# Fitting a nanobody to a DUF3024 protein

How does a binder grip a surface where greasy side chains sit among charges, amides and exposed backbone? Covering nonpolar atoms releases ordered water, but covering a polar group costs energy unless it finds a new partner. This site, on a DUF3024 domain-containing protein from Paenibacillus, poses both problems at once.

The target sequence: MDDFTKKRIQKIMNNYTENALPEHIKSQIKVGYKIRGNNVTLFQERQAFRSDQWVQLPIAQFRLAENVWKVYWQDSKNKWHFVDDIEPSENFEAQLEIVNNGHNGVFMLY

The starting nanobody: QVQLVESGGGLVQAGGSLRLSCTASGRSISEFVMAWFRQAPGKERDRVSAINTFGNKTWYHDSVKGRFTISRDNAKNTVYLQMNSLKPEDTAVYYCAAADPRRSNSLFDIDYWGQGTQVTVSS

Modelled complex:
Amino acid sequence: MDDFTKKRIQKIMNNYTENALPEHIKSQIKVGYKIRGNNVTLFQERQAFRSDQWVQLPIAQFRLAENVWKVYWQDSKNKWHFVDDIEPSENFEAQLEIVNNGHNGVFMLY
Amino acid sequence: QVQLVESGGGLVQAGGSLRLSCTASGRSISEFVMAWFRQAPGKERDRVSAINTFGNKTWYHDSVKGRFTISRDNAKNTVYLQMNSLKPEDTAVYYCAAADPRRSNSLFDIDYWGQGTQVTVSS
């Protein structure tokens, strides 16, 4: 994606990840994102079972193609799947809000 | 290993209520996103309701919103589905499901299933 779009997405995602969690949950879960090419990946981080190590688990991926954002989820085998009942949209914030609200149990965040 | 056992199904008249229970063994339900699914005759298994590990987020299919309530009691290792204002279209086998958020963040990828309990709503 071009530099203007990337900077706009960074601003949106910085604000979202800083404010995503209720305060009492933040000690147990962290939320972050990465931008790679045309892909924006939202992550959660949790401590591994019986360990001090943190594991990074993808929540959702937003893919920009043909000027629209498509929403993907990742299965337990690390494969990405298009969420076909989320309409592709030019409005990234709308796509992020759908994921934040869980979308029919597809994204049961935290 | 986790085993899920549903109970509370049965025959009820339209407008009536039932409460389904799903009791887990092996591990605490506090580790899981818990959900209810249902499968009507000749239909695909479909999502009904879910509750996250902390209990602060719930989800309901539009067809049951306002009538069904999911809840969890971690001390009893049990999840409930309170079903009110039942309709004949709610007739199905209801399945309890558990998903480990450290493996997947989606209800498309369920780790453990119960064997199901029949709910029949007569007109």

Residues are numbered sequentially along each chain, not by an antibody scheme. Every structure and outcome here is computed rather than measured, with each mutation's effect inferred from a model of the complex.

At the start, the nanobody's CDR2 loop reaches from the target's Ile25 helix to its C-terminal tail, while CDR3 meets that tail and the target's strands. Each round mutates the running best, initially the starting nanobody, and only a predicted improvement is carried forward.

## The CDR2 and CDR3 contact patches

Round 1. Would the nanobody bind better or worse after F54K + F108G?

Prediction: much worse. In CDR2, Phe54 rests on target Ile25, Gln28 and Ile29; in CDR3, Phe108 lies against target Trp73 and Val106. One ring becomes a charged chain, the other disappears, and the variant cannot be placed reliably. Lost nonpolar contact is a plausible cause, but the blame cannot be divided.

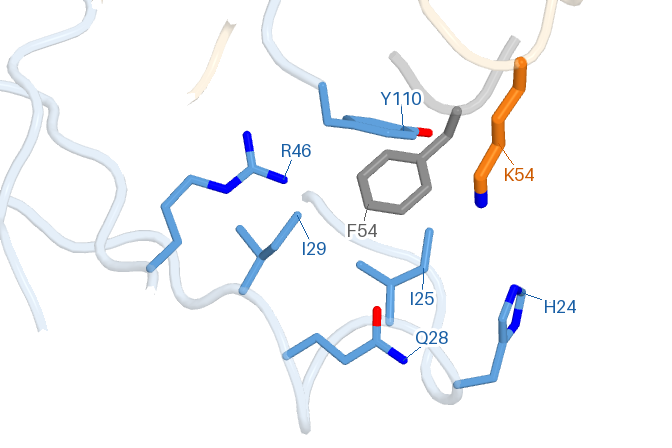
F54K near target Ile25, Gln28 and Ile29, with the old side chain gray, the new one orange and target residues blue. Only one of the repeated predictions is pictured each time, with dashes for its possible hydrogen bonds; the description keeps to bonds found in a majority of the models.

Round 2. Is N105M likely to strengthen binding?

Prediction: no, it is probably neutral. Asn105 in CDR3 hydrogen-bonds to target Gln44 and to the backbone at Pro58 and Met108. Methionine gives up those bonds and nestles against target Gln44, Leu57, Pro58, Ile59 and Leu109. On this background the trade appears even, and the mutation is not kept.

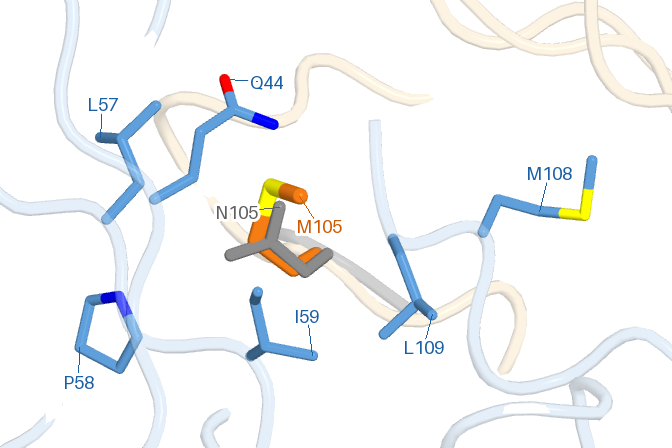
N105M among target Gln44, Leu57, Pro58, Ile59 and Leu109.

Round 3. Where does F54M belong: stronger binder, weaker binder or no change?

Prediction: weaker binder. Methionine is nonpolar, like the phenylalanine that covers target Ile25, Gln28 and Ile29, yet the model finds no dependable arrangement for this variant. Greasiness alone seems insufficient; the shape of the side chain probably matters too.

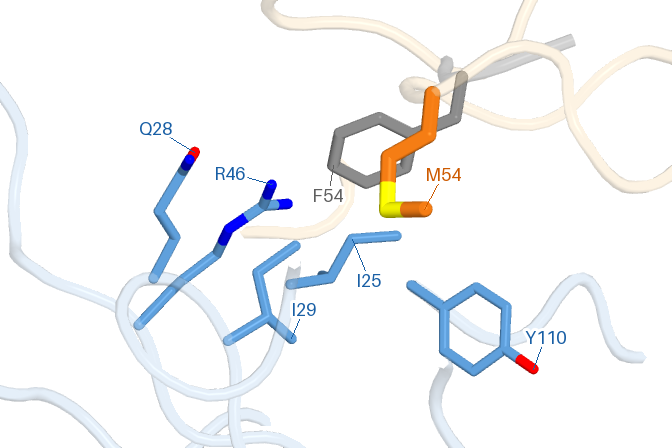
F54M beside target Ile25, Gln28 and Ile29.

Round 4. Relative to the running best, would D109F be expected to raise or lower binding?

Prediction: neither; it likely leaves binding unchanged. Asp109 in CDR3 hydrogen-bonds to target Ser76 but sits near the like charge of target Asp75. Phenylalanine makes no lasting contact with the target. Perhaps relief from repulsion offsets the lost bonds, or perhaps this position contributes little.

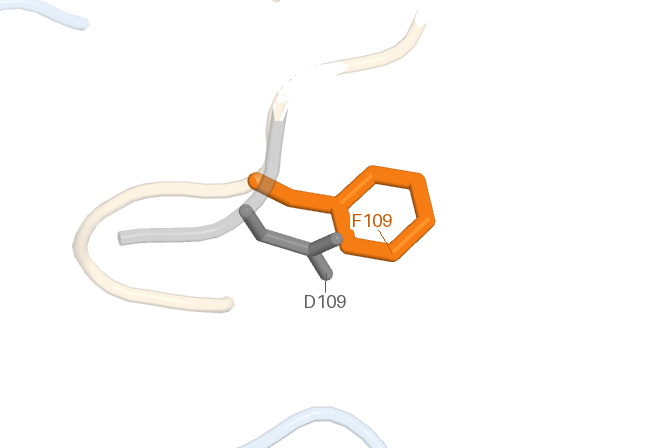
D109F, with the old binder laid onto the new pose and no target residue close enough to draw.

Round 5. True or false: the F54R variant binds less tightly than the running best.

Prediction: true. Arginine puts a strongly hydrated charge where Phe54 meets the target's Ile25 and Ile29, and the modelled placement becomes uncertain. With no new contacts to inspect, we can only infer that this largely nonpolar patch prefers the original side chain.

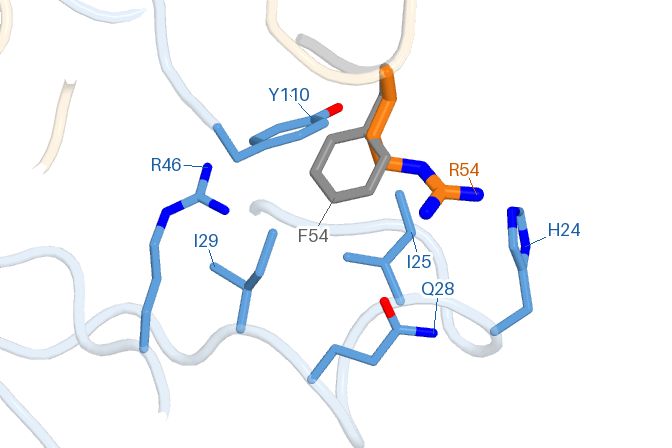
F54R near target Ile25, Gln28, Ile29 and Arg46.

## Along CDR2

Round 6. Does K57I + W59T bring about stronger binding?

Prediction: no, binding weakens greatly. The nanobody's Lys57 hydrogen-bonds to the backbone of target Asn100, and its Trp59 covers target Asn104 and Gly105. Isoleucine's side chain cannot donate that bond, and threonine is far smaller than tryptophan. No trustworthy complex emerges, and either mutation could be responsible.

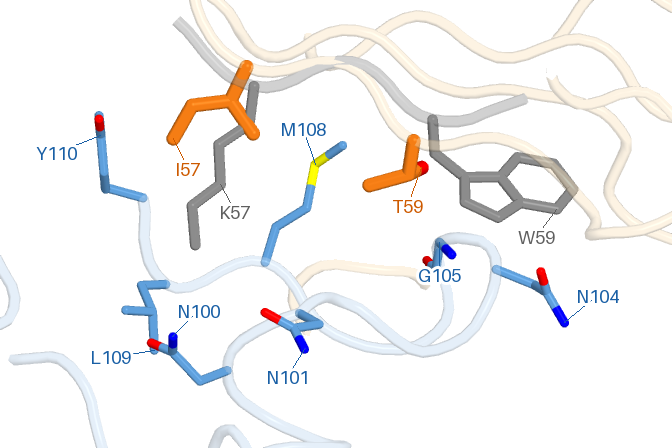
K57I + W59T near target Asn100, Asn104, Gly105 and Met108.

Round 7. Would the nanobody bind better or worse after N56L?

Prediction: neither, it should be similar. Asn56 only grazes target Pro22, Ile25 and Tyr110. Leucine settles against Pro22 and Ile25, a reasonable chemical match, but the added contact brings no clear benefit and the mutation is dropped.

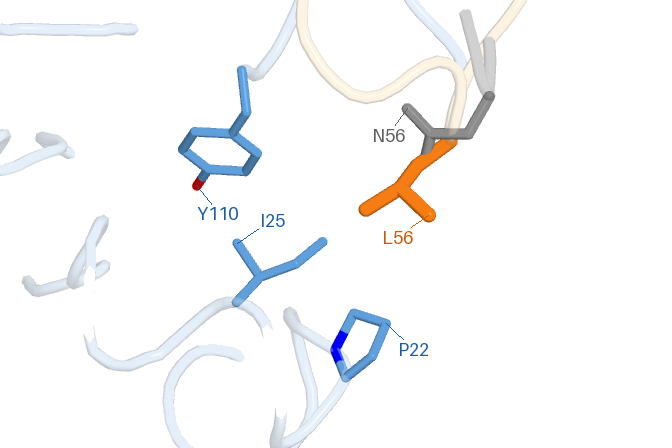
N56L facing target Pro22, Ile25 and Tyr110.

Round 8. Is F54I + K57T likely to strengthen binding?

Prediction: no, it probably weakens it. The pair removes both the ring on the target's Ile25 patch and the lysine that reaches the backbone of target Asn100. Shorter, beta-branched side chains may fit these spots poorly, but the pose is too doubtful to show how, or which matters more.

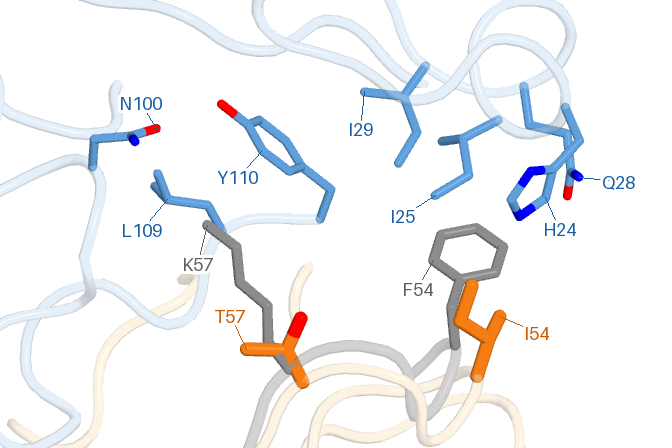
F54I + K57T, with the variant laid onto the earlier design's pose near target Ile25, Gln28, Ile29 and Asn100.

## Around the target's Trp73, Met108 and Ile25

Round 9. Sort F108K + D109H into one of three bins: stronger binder, weaker binder or no change.

Prediction: no change. Lysine leans on target Trp73 and Val106 as Phe108 does, plausibly using the hydrocarbon part of its chain. Histidine touches target Ser76 without Asp109's hydrogen bonds, and also without its negative charge near target Asp75. This edge of the site seems accommodating, though opposing effects could be cancelling.

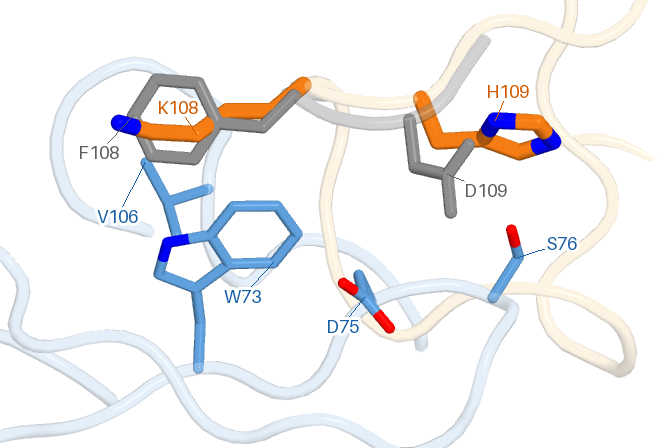
F108K + D109H beside target Trp73, Asp75, Ser76 and Val106.

Round 10. Would V33I + N56F be expected to raise or lower binding to the target?

Prediction: raise it, most likely. In CDR1, isoleucine keeps valine's contact with target Met108 and adds a carbon. In CDR2, Phe56 lies against target Pro22, Ile25 and Tyr110, which asparagine only brushes. The nanobody's Asn52 loses its bond to the backbone of target Tyr110. A broad ring may fill this spot better than leucine does in round 7, but neither mutation is tested alone. Both enter the new running best.

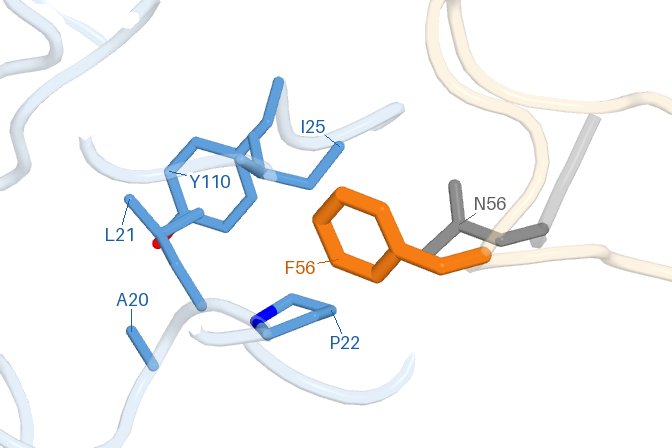
N56F among target Leu21, Pro22, Ile25 and Tyr110.

Round 11. True or false: the F54L + K57Y variant binds less tightly than the running best.

Prediction: false; binding is roughly equal. Leu54 preserves phenylalanine's contacts with target Ile25, Gln28 and Ile29. Tyr57 replaces lysine's bonds to target Asn100 with one to the backbone of Asn101, and touches target Met108. The nanobody's Phe56 slips off target Pro22. So a ring at 54 is not indispensable, at least in this company, but the pair is not kept.

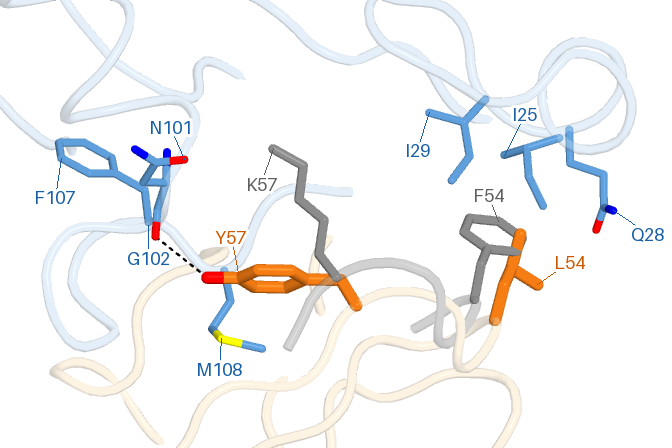
F54L + K57Y near target Ile25, Gln28, Ile29, Asn101 and Met108.

Round 12. Does N52H + F54L give stronger binding than the running best?

Prediction: no, binding weakens. Leu54 again holds the target's Ile25 patch. Asn52 in CDR2 hydrogen-bonds to the backbone of target Leu109, whereas histidine presses on target Met108, Leu109 and Tyr110 without that bond. The nanobody's Thr53 gains a bond to target Arg46. Suspicion falls on histidine, although Tyr57 might be masking a cost of leucine in round 11.

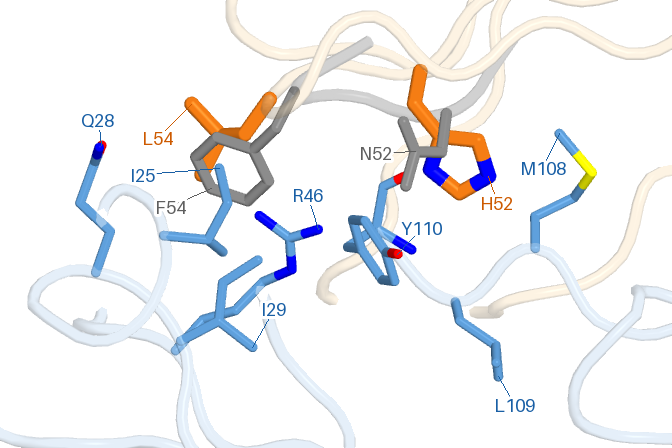
N52H + F54L near target Ile25, Ile29, Met108, Leu109 and Tyr110.

## CDR3 and its neighbours along the target's tail

Round 13. Would the nanobody bind better or worse after P101D + S106D?

Prediction: neither, it should be similar. In CDR3, Asp101 forms a salt bridge with target Arg46, which proline simply rests against. Asp106 stays on target Trp73 but loses serine's contact and backbone hydrogen bond with target Val106. The salt bridge may only repay those losses and the cost of stripping water from the new charges.

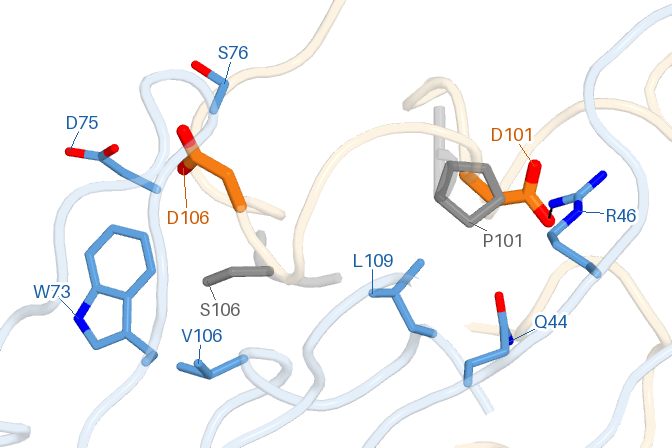
P101D + S106D near target Arg46, Trp73, Asp75 and Val106.

Round 14. Is W59S + D109W likely to strengthen binding?

Prediction: no, it probably weakens it. Trp59 in CDR2 covers target Asn104; serine keeps contact, touches target Met108 and hydrogen-bonds to the backbone at Asn104 and Gly105. Trp109 hardly reaches target Ser76, to which aspartate bonds. Since earlier replacements of Asp109 are tolerated, losing the large ring at 59 is the likelier culprit, though this pair cannot prove it.

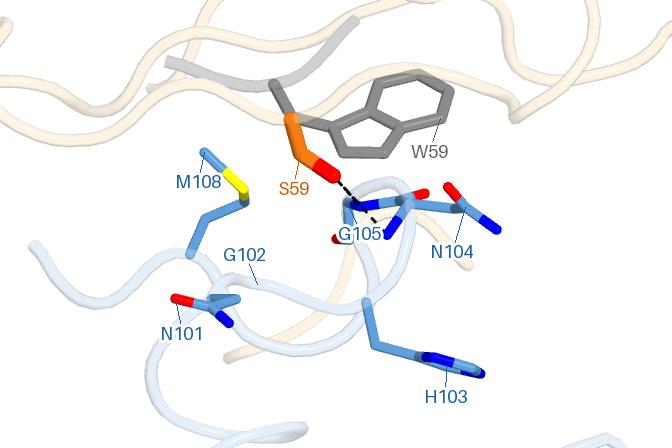
W59S beside target Asn104, Gly105 and Met108.

Round 15. Which bin takes F54N + R103T: stronger binder, weaker binder or no change?

Prediction: weaker binder. Small, polar Asn54 retains target Ile25 but lets go of Gln28 and Ile29. In CDR3, threonine loses Arg103's hydrogen bond to target Ser76 and makes only glancing contact. Both patches thin out, so either could explain the decline.

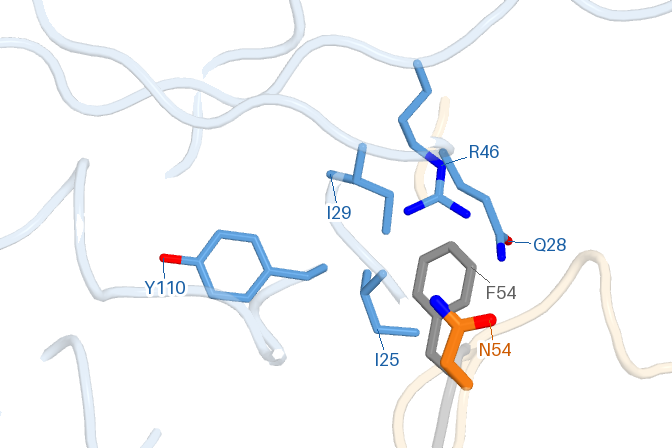
F54N near target Ile25, Gln28 and Ile29.

Round 16. Relative to the running best, would I33E + N105Y be expected to raise or lower binding?

Prediction: lower it, most likely. Glu33 brings a charge against target Met108 and Leu109, where isoleucine offers Met108 only hydrocarbon. Tyr105 keeps the backbone bond to target Met108 but abandons asparagine's bond to Gln44, lying instead against target Pro58 and Gln74. An unpartnered charge or an ill-fitting ring could each be costly.

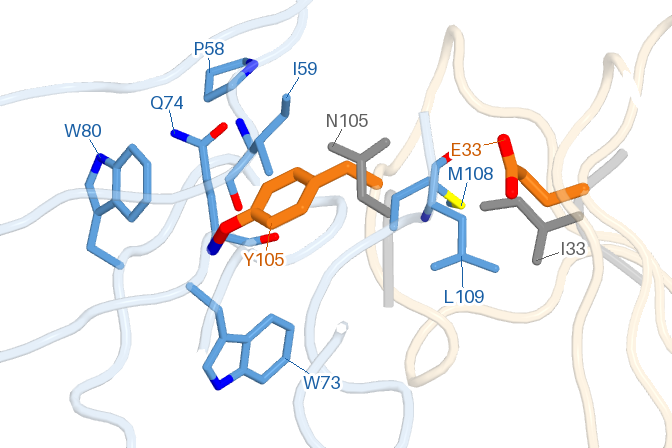
I33E + N105Y near target Pro58, Gln74, Met108 and Leu109.

Round 17. True or false: the N105M variant binds less tightly than the running best.

Prediction: false; it binds far more tightly. Methionine exchanges asparagine's bond to target Gln44 for a snug fit against target Gln44, Ile59, Leu109 and Tyr110. Unlike in round 2, it also keeps the backbone bond to target Met108. The nanobody's Trp59 gains contact with target Met108, and its Arg102 with target Phe49.

Why does the same mutation fare differently now? The backgrounds differ only by V33I + N56F, which may seat the target's tail so that packing and backbone bonding can coexist. N105M joins the running best.

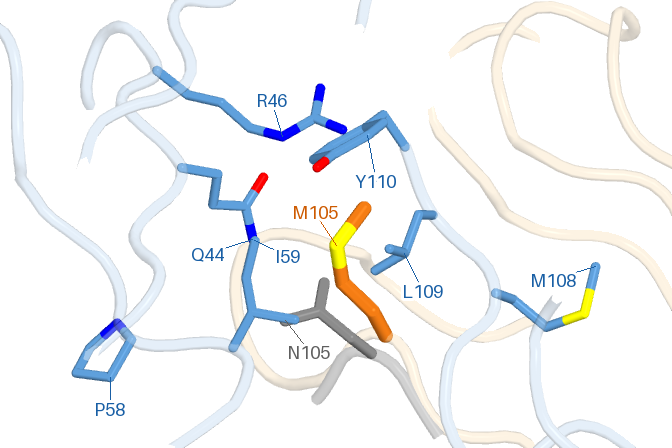
N105M among target Gln44, Ile59, Met108, Leu109 and Tyr110.

Round 18. Does F108L + D109S bring about stronger binding?

Prediction: no, binding weakens. Leu108 still meets target Trp73 and Val106. Ser109 keeps a bond to target Ser76 and touches Trp73, but loses aspartate's bond to the Ser76 backbone. Farther away, the nanobody's Trp59 leaves target Met108. Given the tolerance seen in round 9, these contacts do not clearly explain the drop, and the pair is discarded.

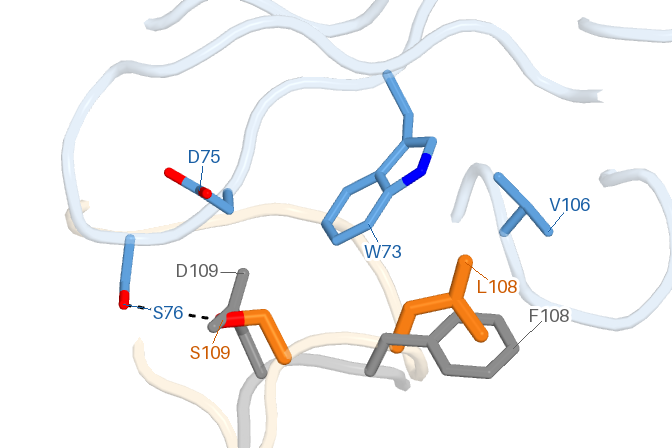
F108L + D109S beside target Trp73, Asp75, Ser76 and Val106.

## What this target wants from a binder

The best design comes from round 17 and carries V33I + N56F + N105M. Its modelled interface is confident, and it is predicted to bind far better than the starting nanobody.

The final sequence: QVQLVESGGGLVQAGGSLRLSCTASGRSISEFIMAWFRQAPGKERDRVSAINTFGFKTWYHDSVKGRFTISRDNAKNTVYLQMNSLKPEDTAVYYCAAADPRRSMSLFDIDYWGQGTQVTVSS

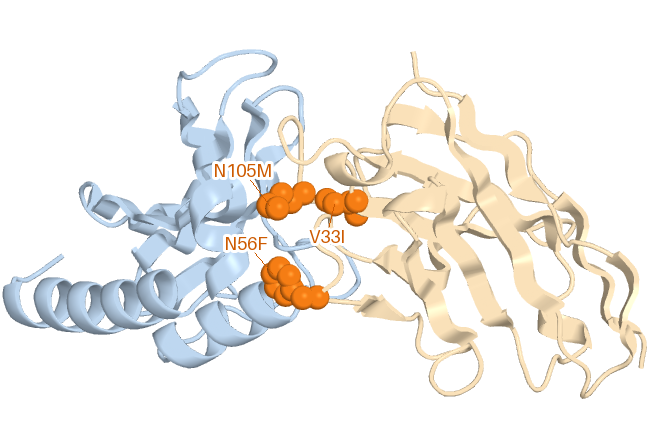
The final complex, with the target pale blue, the binder pale orange and side chains that differ from the start as orange spheres.

The predictions favor well-fitted nonpolar side chains around the target's C-terminal tail and Ile25 helix. On the nanobody, that means Ile33 against target Met108, Phe56 across target Pro22, Ile25 and Tyr110, and flexible Met105 beside target Ile59 and Leu109, which pays off only with the other two present. Position 54 does best with phenylalanine, with leucine tolerated in one pairing.

They also favor keeping the nanobody's hydrogen bonds to the target's backbone, from Asn52, Lys57 and the CDR3 stretch from 105 to 107, along with the broad Trp59. Nanobody positions 108 and 109 accept some changes, but none improves on phenylalanine and aspartate.

The predictions argue against methionine or charged and polar residues at 54 and, on the weaker evidence of paired mutations, against shrinking Trp59, placing a charge at 33 or putting histidine at 52. They give little reason to count on a new salt bridge, and good reason to retry a neutral mutation once other parts of the interface have changed.